# Designing a minibinder against LptC

The target is the LPS export ABC transporter periplasmic protein LptC, from an unclassified Flavobacteriales bacterium.

Target sequence: MKELSSEQVTRFFLFILIFSCNNESIIKDFSNDENYSIETTTNASITHTINGKLKAKIDVGKMERFNKNQIIYLSEGVKLNFYNNNTITSTLTSEKAEIDEEKNLLKALINVTLTDKVEKILNSSSLVWDRNSDDVYTKENVTIKTNDEVIYGSGFKSDSKFEKYHINDVKGNFSFNVED

Starting binder: PTIRLQYDPDDDVWRFIAEQGDDVLVVEFNARKGRARYLRPNGDDLVVEPLKARTPEEARALFEERLQ

Folding the sequences together gives this model.
Amino acid sequence: MKELSSEQVTRFFLFILIFSCNNESIIKDFSNDENYSIETTTNASITHTINGKLKAKIDVGKMERFNKNQIIYLSEGVKLNFYNNNTITSTLTSEKAEIDEEKNLLKALINVTLTDKVEKILNSSSLVWDRNSDDVYTKENVTIKTNDEVIYGSGFKSDSKFEKYHINDVKGNFSFNVED
Amino acid sequence: PTIRLQYDPDDDVWRFIAEQGDDVLVVEFNARKGRARYLRPNGDDLVVEPLKARTPEEARALFEERLQ
Repeated sequence: MKELSSEQVTRFFLFILIFSCNNESIIKDFSNDENYSIETTTNASITHTINGKLKAKIDVGKMERFNKNQIIYLSEGVKLNFYNNNTITSTLTSEKAEIDEEKNLLKALINVTLTDKVEKILNSSSLVWDRNSDDVYTKENVTIKTNDEVIYGSGFKSDSKFEKYHINDVKGNFSFNVED
Repeated sequence: PTIRLQYDPDDDVWRFIAEQGDDVLVVEFNARKGRARYLRPNGDDLVVEPLKARTPEEARALFEERLQ
């Protein structure tokens, strides 16, 4: 009976040490860099409008901004909805992203999907949204799936609606014969 | 260029196919989904573009305009 209580105290002590190490590392990094600071927000939402109209809404698990550059770092799940006339036209998801505010680029990274209104799904390791041109593109390998087709490529470019698109080095099963 | 017709009864898709030089150009009309698209090979690449057509006949007419 009494021996179980001493084992619980030992396990509790080890648990405290693990938490303390993580916190000390974070505090030390902040104190040693006067020109380098981090602003962290959890469960953040970023809204983009054009001429007062909703264009995109980004929901993320974590957002980090460093005061010495123009890059916003997004992590712990990224969901970007593209809008036209208050209606979602397509949805982008990824594990991480970066917003380059100087260049007006959003780079979605790791397990990226782009899905349009009719369940056309693009998969890639990365996608870039150019907020100026409204182009969505990558030089990485892509897979595009519909109900009827699977298409592969080594690059991709479309509008944010995923309506008009260009696939580099296209391969896949088409439902018609392109050769003779 | 001459337009060939293919019909896929499994998917209810009309395909209008033309050859222009070395390129094979296609307009599809999916009758089940009520949608049309233009498929244009460009070397090893593919360009896909939606077309506003409600019937196979409208899709063919838009294709003919593109082939000029």

Every structure and binding effect described here is a computational prediction, not a measurement.

## Strand 5 and the target's edge

The first candidate changes the binder by Q6->Y + R15->L + L46->Y + V48->A. Q6 grazes the target's F176 and N177, and R15 hydrogen-bonds to S175. On binder strand 5, L46 and V48 pair their backbones with the target's I167 and Y165. (Throughout, residues numbered above 100 are the target's.) This binder is predicted to stick far worse than the start. No reliable complex emerges, and the blame could lie with any of the changes.

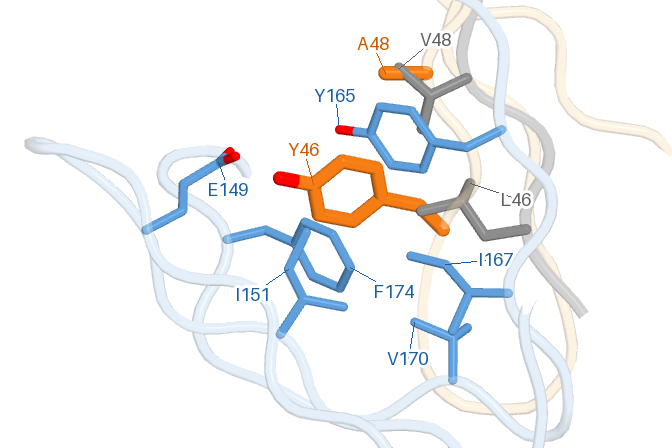
L46->Y + V48->A laid onto the starting complex near Y165, I167 and F174, with old side chains gray, new ones orange and target residues blue. Throughout, dashed lines are the polar contacts of just the one model drawn; the discussion ignores those that don't recur across predictions.

V48->D replaces a valine whose side chain rests against Y165. For predicted binding, it is detrimental. The model cannot place the binder with confidence, plausibly because aspartate is a poor strand former and a poor partner for an aromatic face.

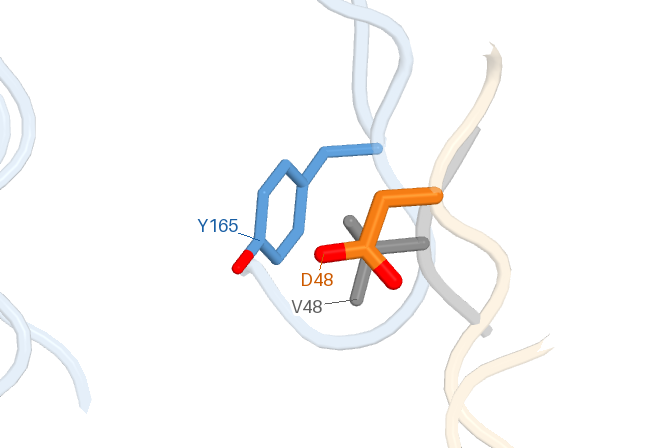
V48->D laid onto the starting complex, beside Y165.

L46->K alters the leucine that leans on V170 and F174. Its predicted affinity comes out far behind the start. No convincing arrangement is found, and burying a charge among these greasy side chains is the likely cost.

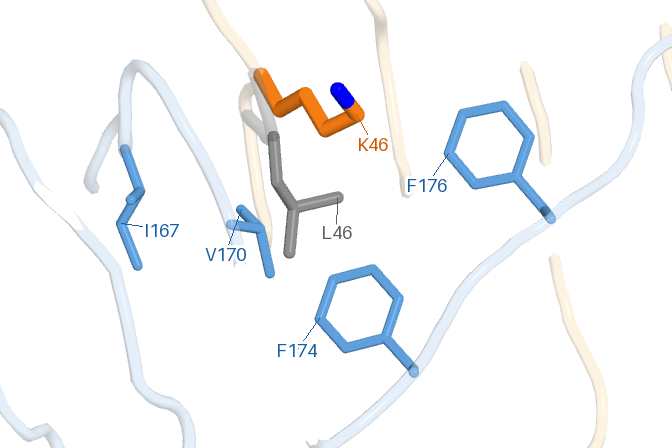
L46->K with target residues I167, V170, F174 and F176.

## Around F174, F176 and H166

P41->F changes a strand 4 proline that makes no lasting contact. Predicted affinity improves greatly, and this becomes the current lead. F41 nestles against F174, F176 and V178, probably covering hydrophobic surface that proline left bare. Elsewhere, the binder's K33 gains a salt bridge to E119.

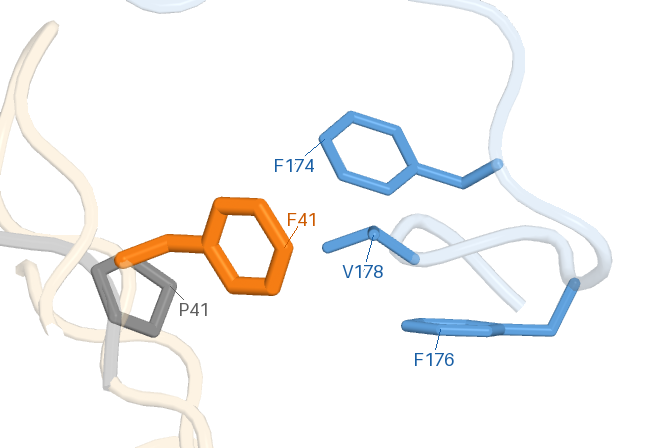
P41->F with target residues F174, F176 and V178.

L46->F puts a ring in place of the leucine beside V170 and F174. The variant is expected to hold the target far less well than the current lead. F46 additionally touches I151 and I167, but neighboring D45 loses hydrogen bonds to H166 and the D169 backbone. The ring may be too bulky for the paired strands to sit properly.

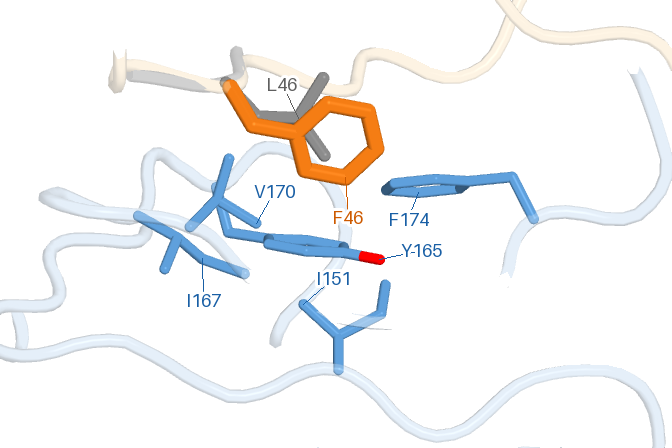
L46->F among I151, Y165, I167, V170 and F174.

V47->I enlarges the side chain lying against H166. In the model, this is about neutral for binding, so valine stays. Isoleucine keeps the same contact and, like valine, has the branched shape that suits a strand.

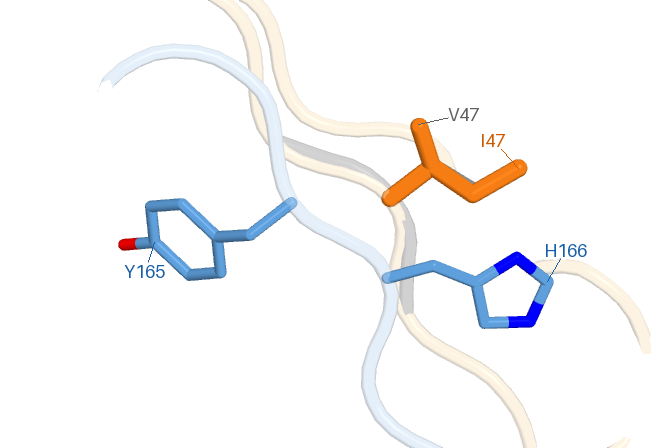
V47->I beside Y165 and H166.

Next comes Q6->E + F41->L + D45->E + K52->D. In the current lead, Q6 hydrogen-bonds to the backbone of N177 and D180, F41 covers the hydrophobic patch, D45 bonds to H166, N168 and D169, and K52 is free. Computed affinity falls behind. L41 only brushes V170, E6 loses its hydrogen bonds, and E45 keeps H166 and N168 but misses the D169 backbone. Losing the ring is a reasonable suspect, though it is not tested alone.

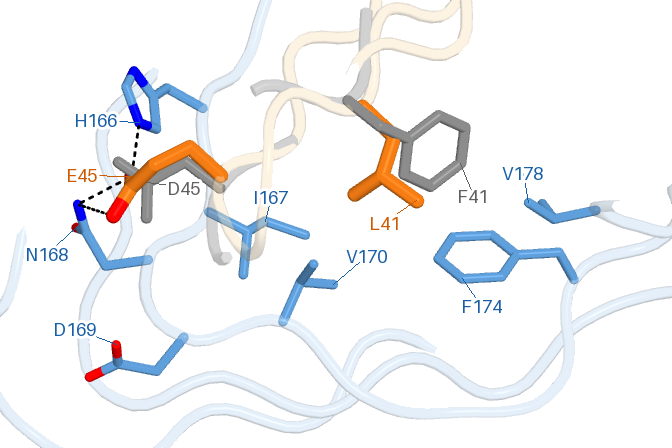
D45->E + F41->L near H166, N168, D169, V170 and F174.

## Backbone pairing from Y165 to V170

V47->P swaps the valine on H166 for proline. Predicted affinity is greatly diminished. The binder settles in a different position, with P47 off the target. Proline lacks a backbone NH and distorts strands, so it probably disrupts the pairing on either side.

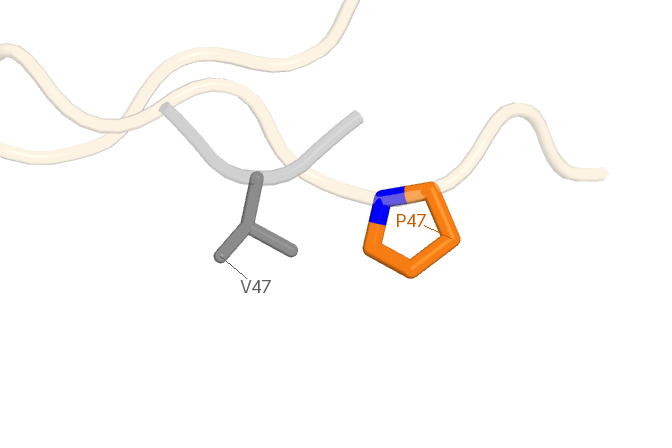
V47->P, with the old binder laid onto the new placement and no target residue close enough to draw.

V48->L lengthens the side chain on Y165. This binder is modelled as sticking worse than the current lead. L48 keeps both the backbone pairing and the Y165 contact, while D45 loses its bond to H166. The contacts explain little, though valine's stronger preference for strands may matter.

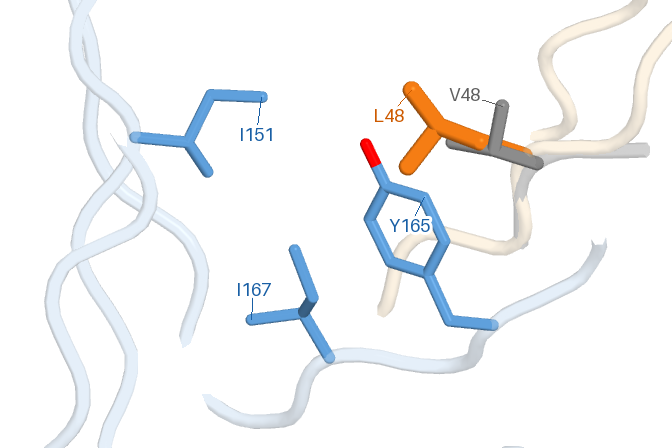
V48->L with target residues I151, Y165 and I167.

Q6->E + D44->F + D45->M + L46->V changes the glutamine bonded to N177 and D180, along with the stretch running beside H166 through V170. The combination is strongly detrimental to predicted binding. F44 and V46 preserve the backbone pairing, but E6 loses touch and M45 merely rests on H166. The missing polar contacts may account for the drop.

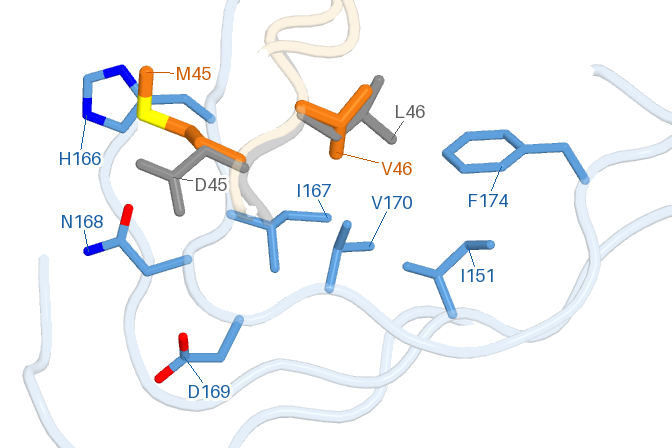
L46->V + D45->M near H166, I167, N168, V170 and F174.

## The loop from F174 to D180 and its surroundings

In R15->Q + I17->E + R37->H + V47->Y, the outgoing R15 contacts S175 and F176, I17 skims N177 and V178, R37 forms a salt bridge with E149, and V47 lies on H166. Predicted affinity comes out far behind the current lead. No dependable complex forms. Trading away arginines and adding a glutamate could be costly against this acidic surface, but the effects cannot be separated.

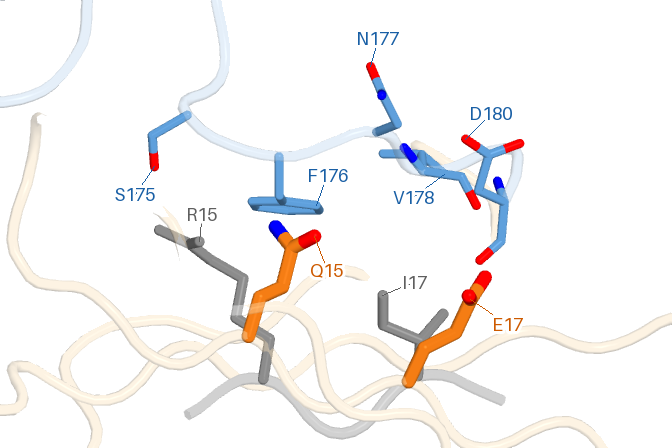
R15->Q + I17->E laid onto the current lead's complex, near S175, F176, N177 and V178.

W14->Y + L39->F + R40->L + D44->G follows. W14 and R40 have no stable target contact, L39 just reaches F176, and D44 pairs its backbone with D169 and V170 while sitting close to D169's negative charge. Computed affinity improves, and all these changes carry forward as the current lead.

F39 now lies against F174 and F176, and G44 keeps the pairing without the charge repulsion. F41 trades V178 for V170, and the binder's R35 and R37 gain salt bridges to D148. Y14 and L40 stay off the target. Added aromatic packing and relieved repulsion are both plausible causes, but neither is isolated.

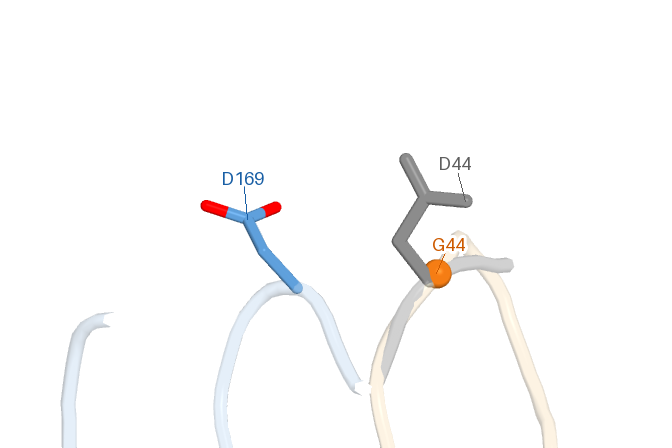
D44->G beside the target's D169.

V26->F + F41->W + L46->N + P50->H changes residues that touch F176 (V26), the V170, F174 and F176 cluster (F41), I151, V170 and F174 (L46), and E163 (P50). The binder is predicted to grip far more weakly than the current lead, and its position is uncertain. Larger rings may crowd the patch while asparagine removes hydrophobic surface.

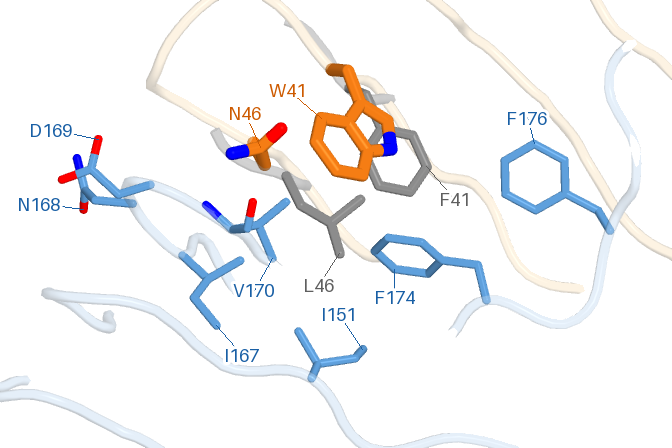
L46->N + F41->W near I151, I167, V170, F174 and F176.

L5->T + Q6->K + R15->Q + L46->N alters L5, which makes no contact, Q6, now only skirting the target's tail, R15 on S175 and F176, and L46 in its hydrophobic niche. For modelled binding, the set is detrimental. K6 hydrogen-bonds to the N177 backbone, but Q15 lets go of S175. N46 keeps its pairing with I167 yet loses I151 and F174. Either loss could outweigh the gain.

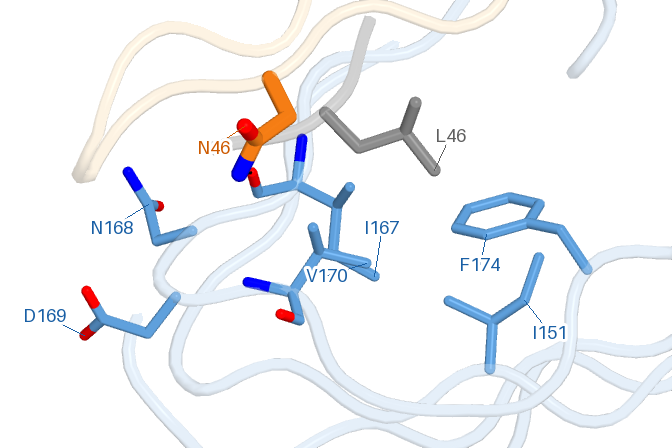
L46->N near I151, I167, V170 and F174.

## Along H166, N168 and D169

V47->I is tried on this newer background, where valine still lies on H166. Predicted affinity comes out roughly even, and the current lead stands. I47 holds the same contact. The K33 salt bridge to E119 disappears, which suggests that it contributes little.

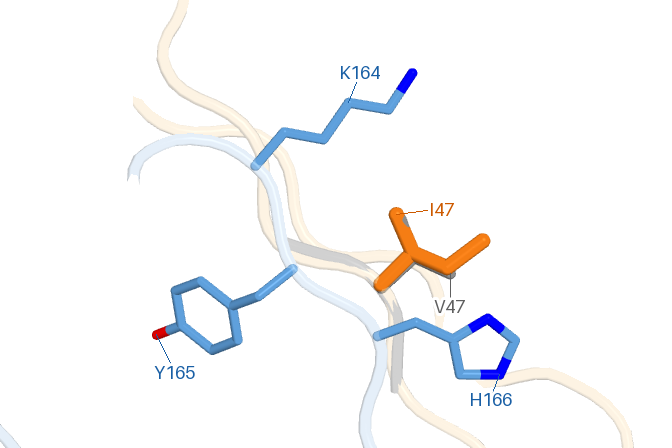
V47->I with target residues K164, Y165 and H166.

N30->D + F41->Y + V48->D + P50->D changes the non-contacting N30, F41 on the hydrophobic patch, V48 on Y165 and P50 on E163. Expected affinity is sharply diminished. The binder moves to another position, where none of the new residues keeps a target contact. V48->D was already unfavorable alone, and an aspartate near E163 may add repulsion.

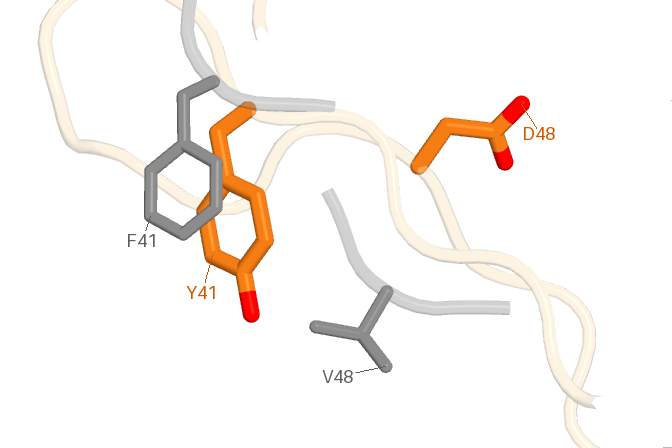
F41->Y + V48->D, with the old binder laid onto the new placement and no target residue close enough to draw.

D45->I replaces an aspartate that hydrogen-bonds to H166, N168 and the D169 backbone, despite sharing D169's charge. This binder is predicted to stick far worse than the current lead. I45 hardly reaches the target, and the R15 bond to S175 and the F39 contact with F174 also go. The aspartate's hydrogen bonds seem to be worth more than its repulsion costs.

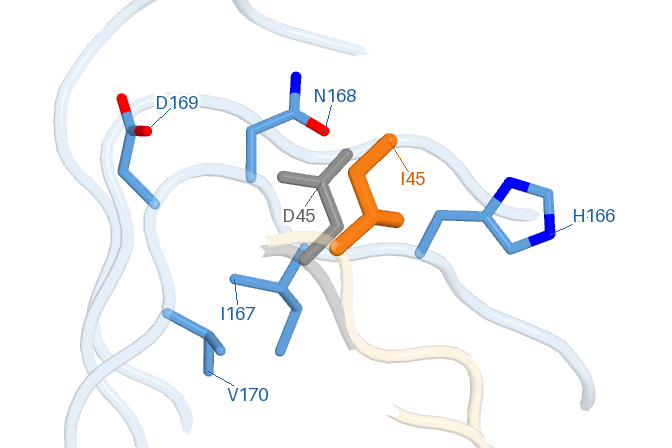
D45->I near H166, I167, N168, D169 and V170.

## What this target wants

The best design combines P41->F with W14->Y + L39->F + R40->L + D44->G. It is predicted to bind far better than the start, with a confidently modelled interface.

Final binder: PTIRLQYDPDDDVYRFIAEQGDDVLVVEFNARKGRARYFLFNGGDLVVEPLKARTPEEARALFEERLQ

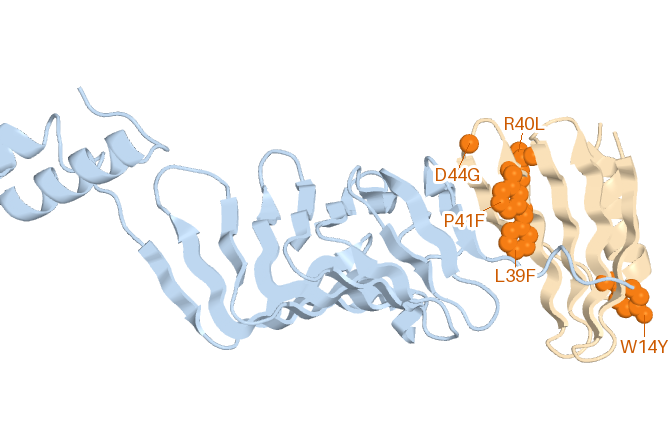
The final complex, with the target pale blue, the binder pale orange and side chains that differ from the start as orange spheres.

The predictions favor a binder strand that pairs with the target from Y165 to V170, through binder positions 44, 46 and 48. Along it, they prefer a hydrogen-bonding aspartate at 45, leucine at 46, valine or isoleucine at 47, and valine at 48. Glycine at 44 keeps the pairing without putting an acid beside D169.

They also favor covering the target's V170, F174 and F176. Phenylalanine at 41 is the clearest gain, joined by F39 and V26. At the rim, the binder's R15 bonds to S175, K33, R35 and R37 meet the acidic E119, D148 and E149, and E49 pairs with K164, though none of these is tested alone.

The modelled results argue against proline at 47, lysine or an aromatic ring at 46, aspartate or leucine at 48, and a hydrophobic side chain at 45. Extra contacts appear to help only when the strand pairing and the hydrogen bonds around it stay intact.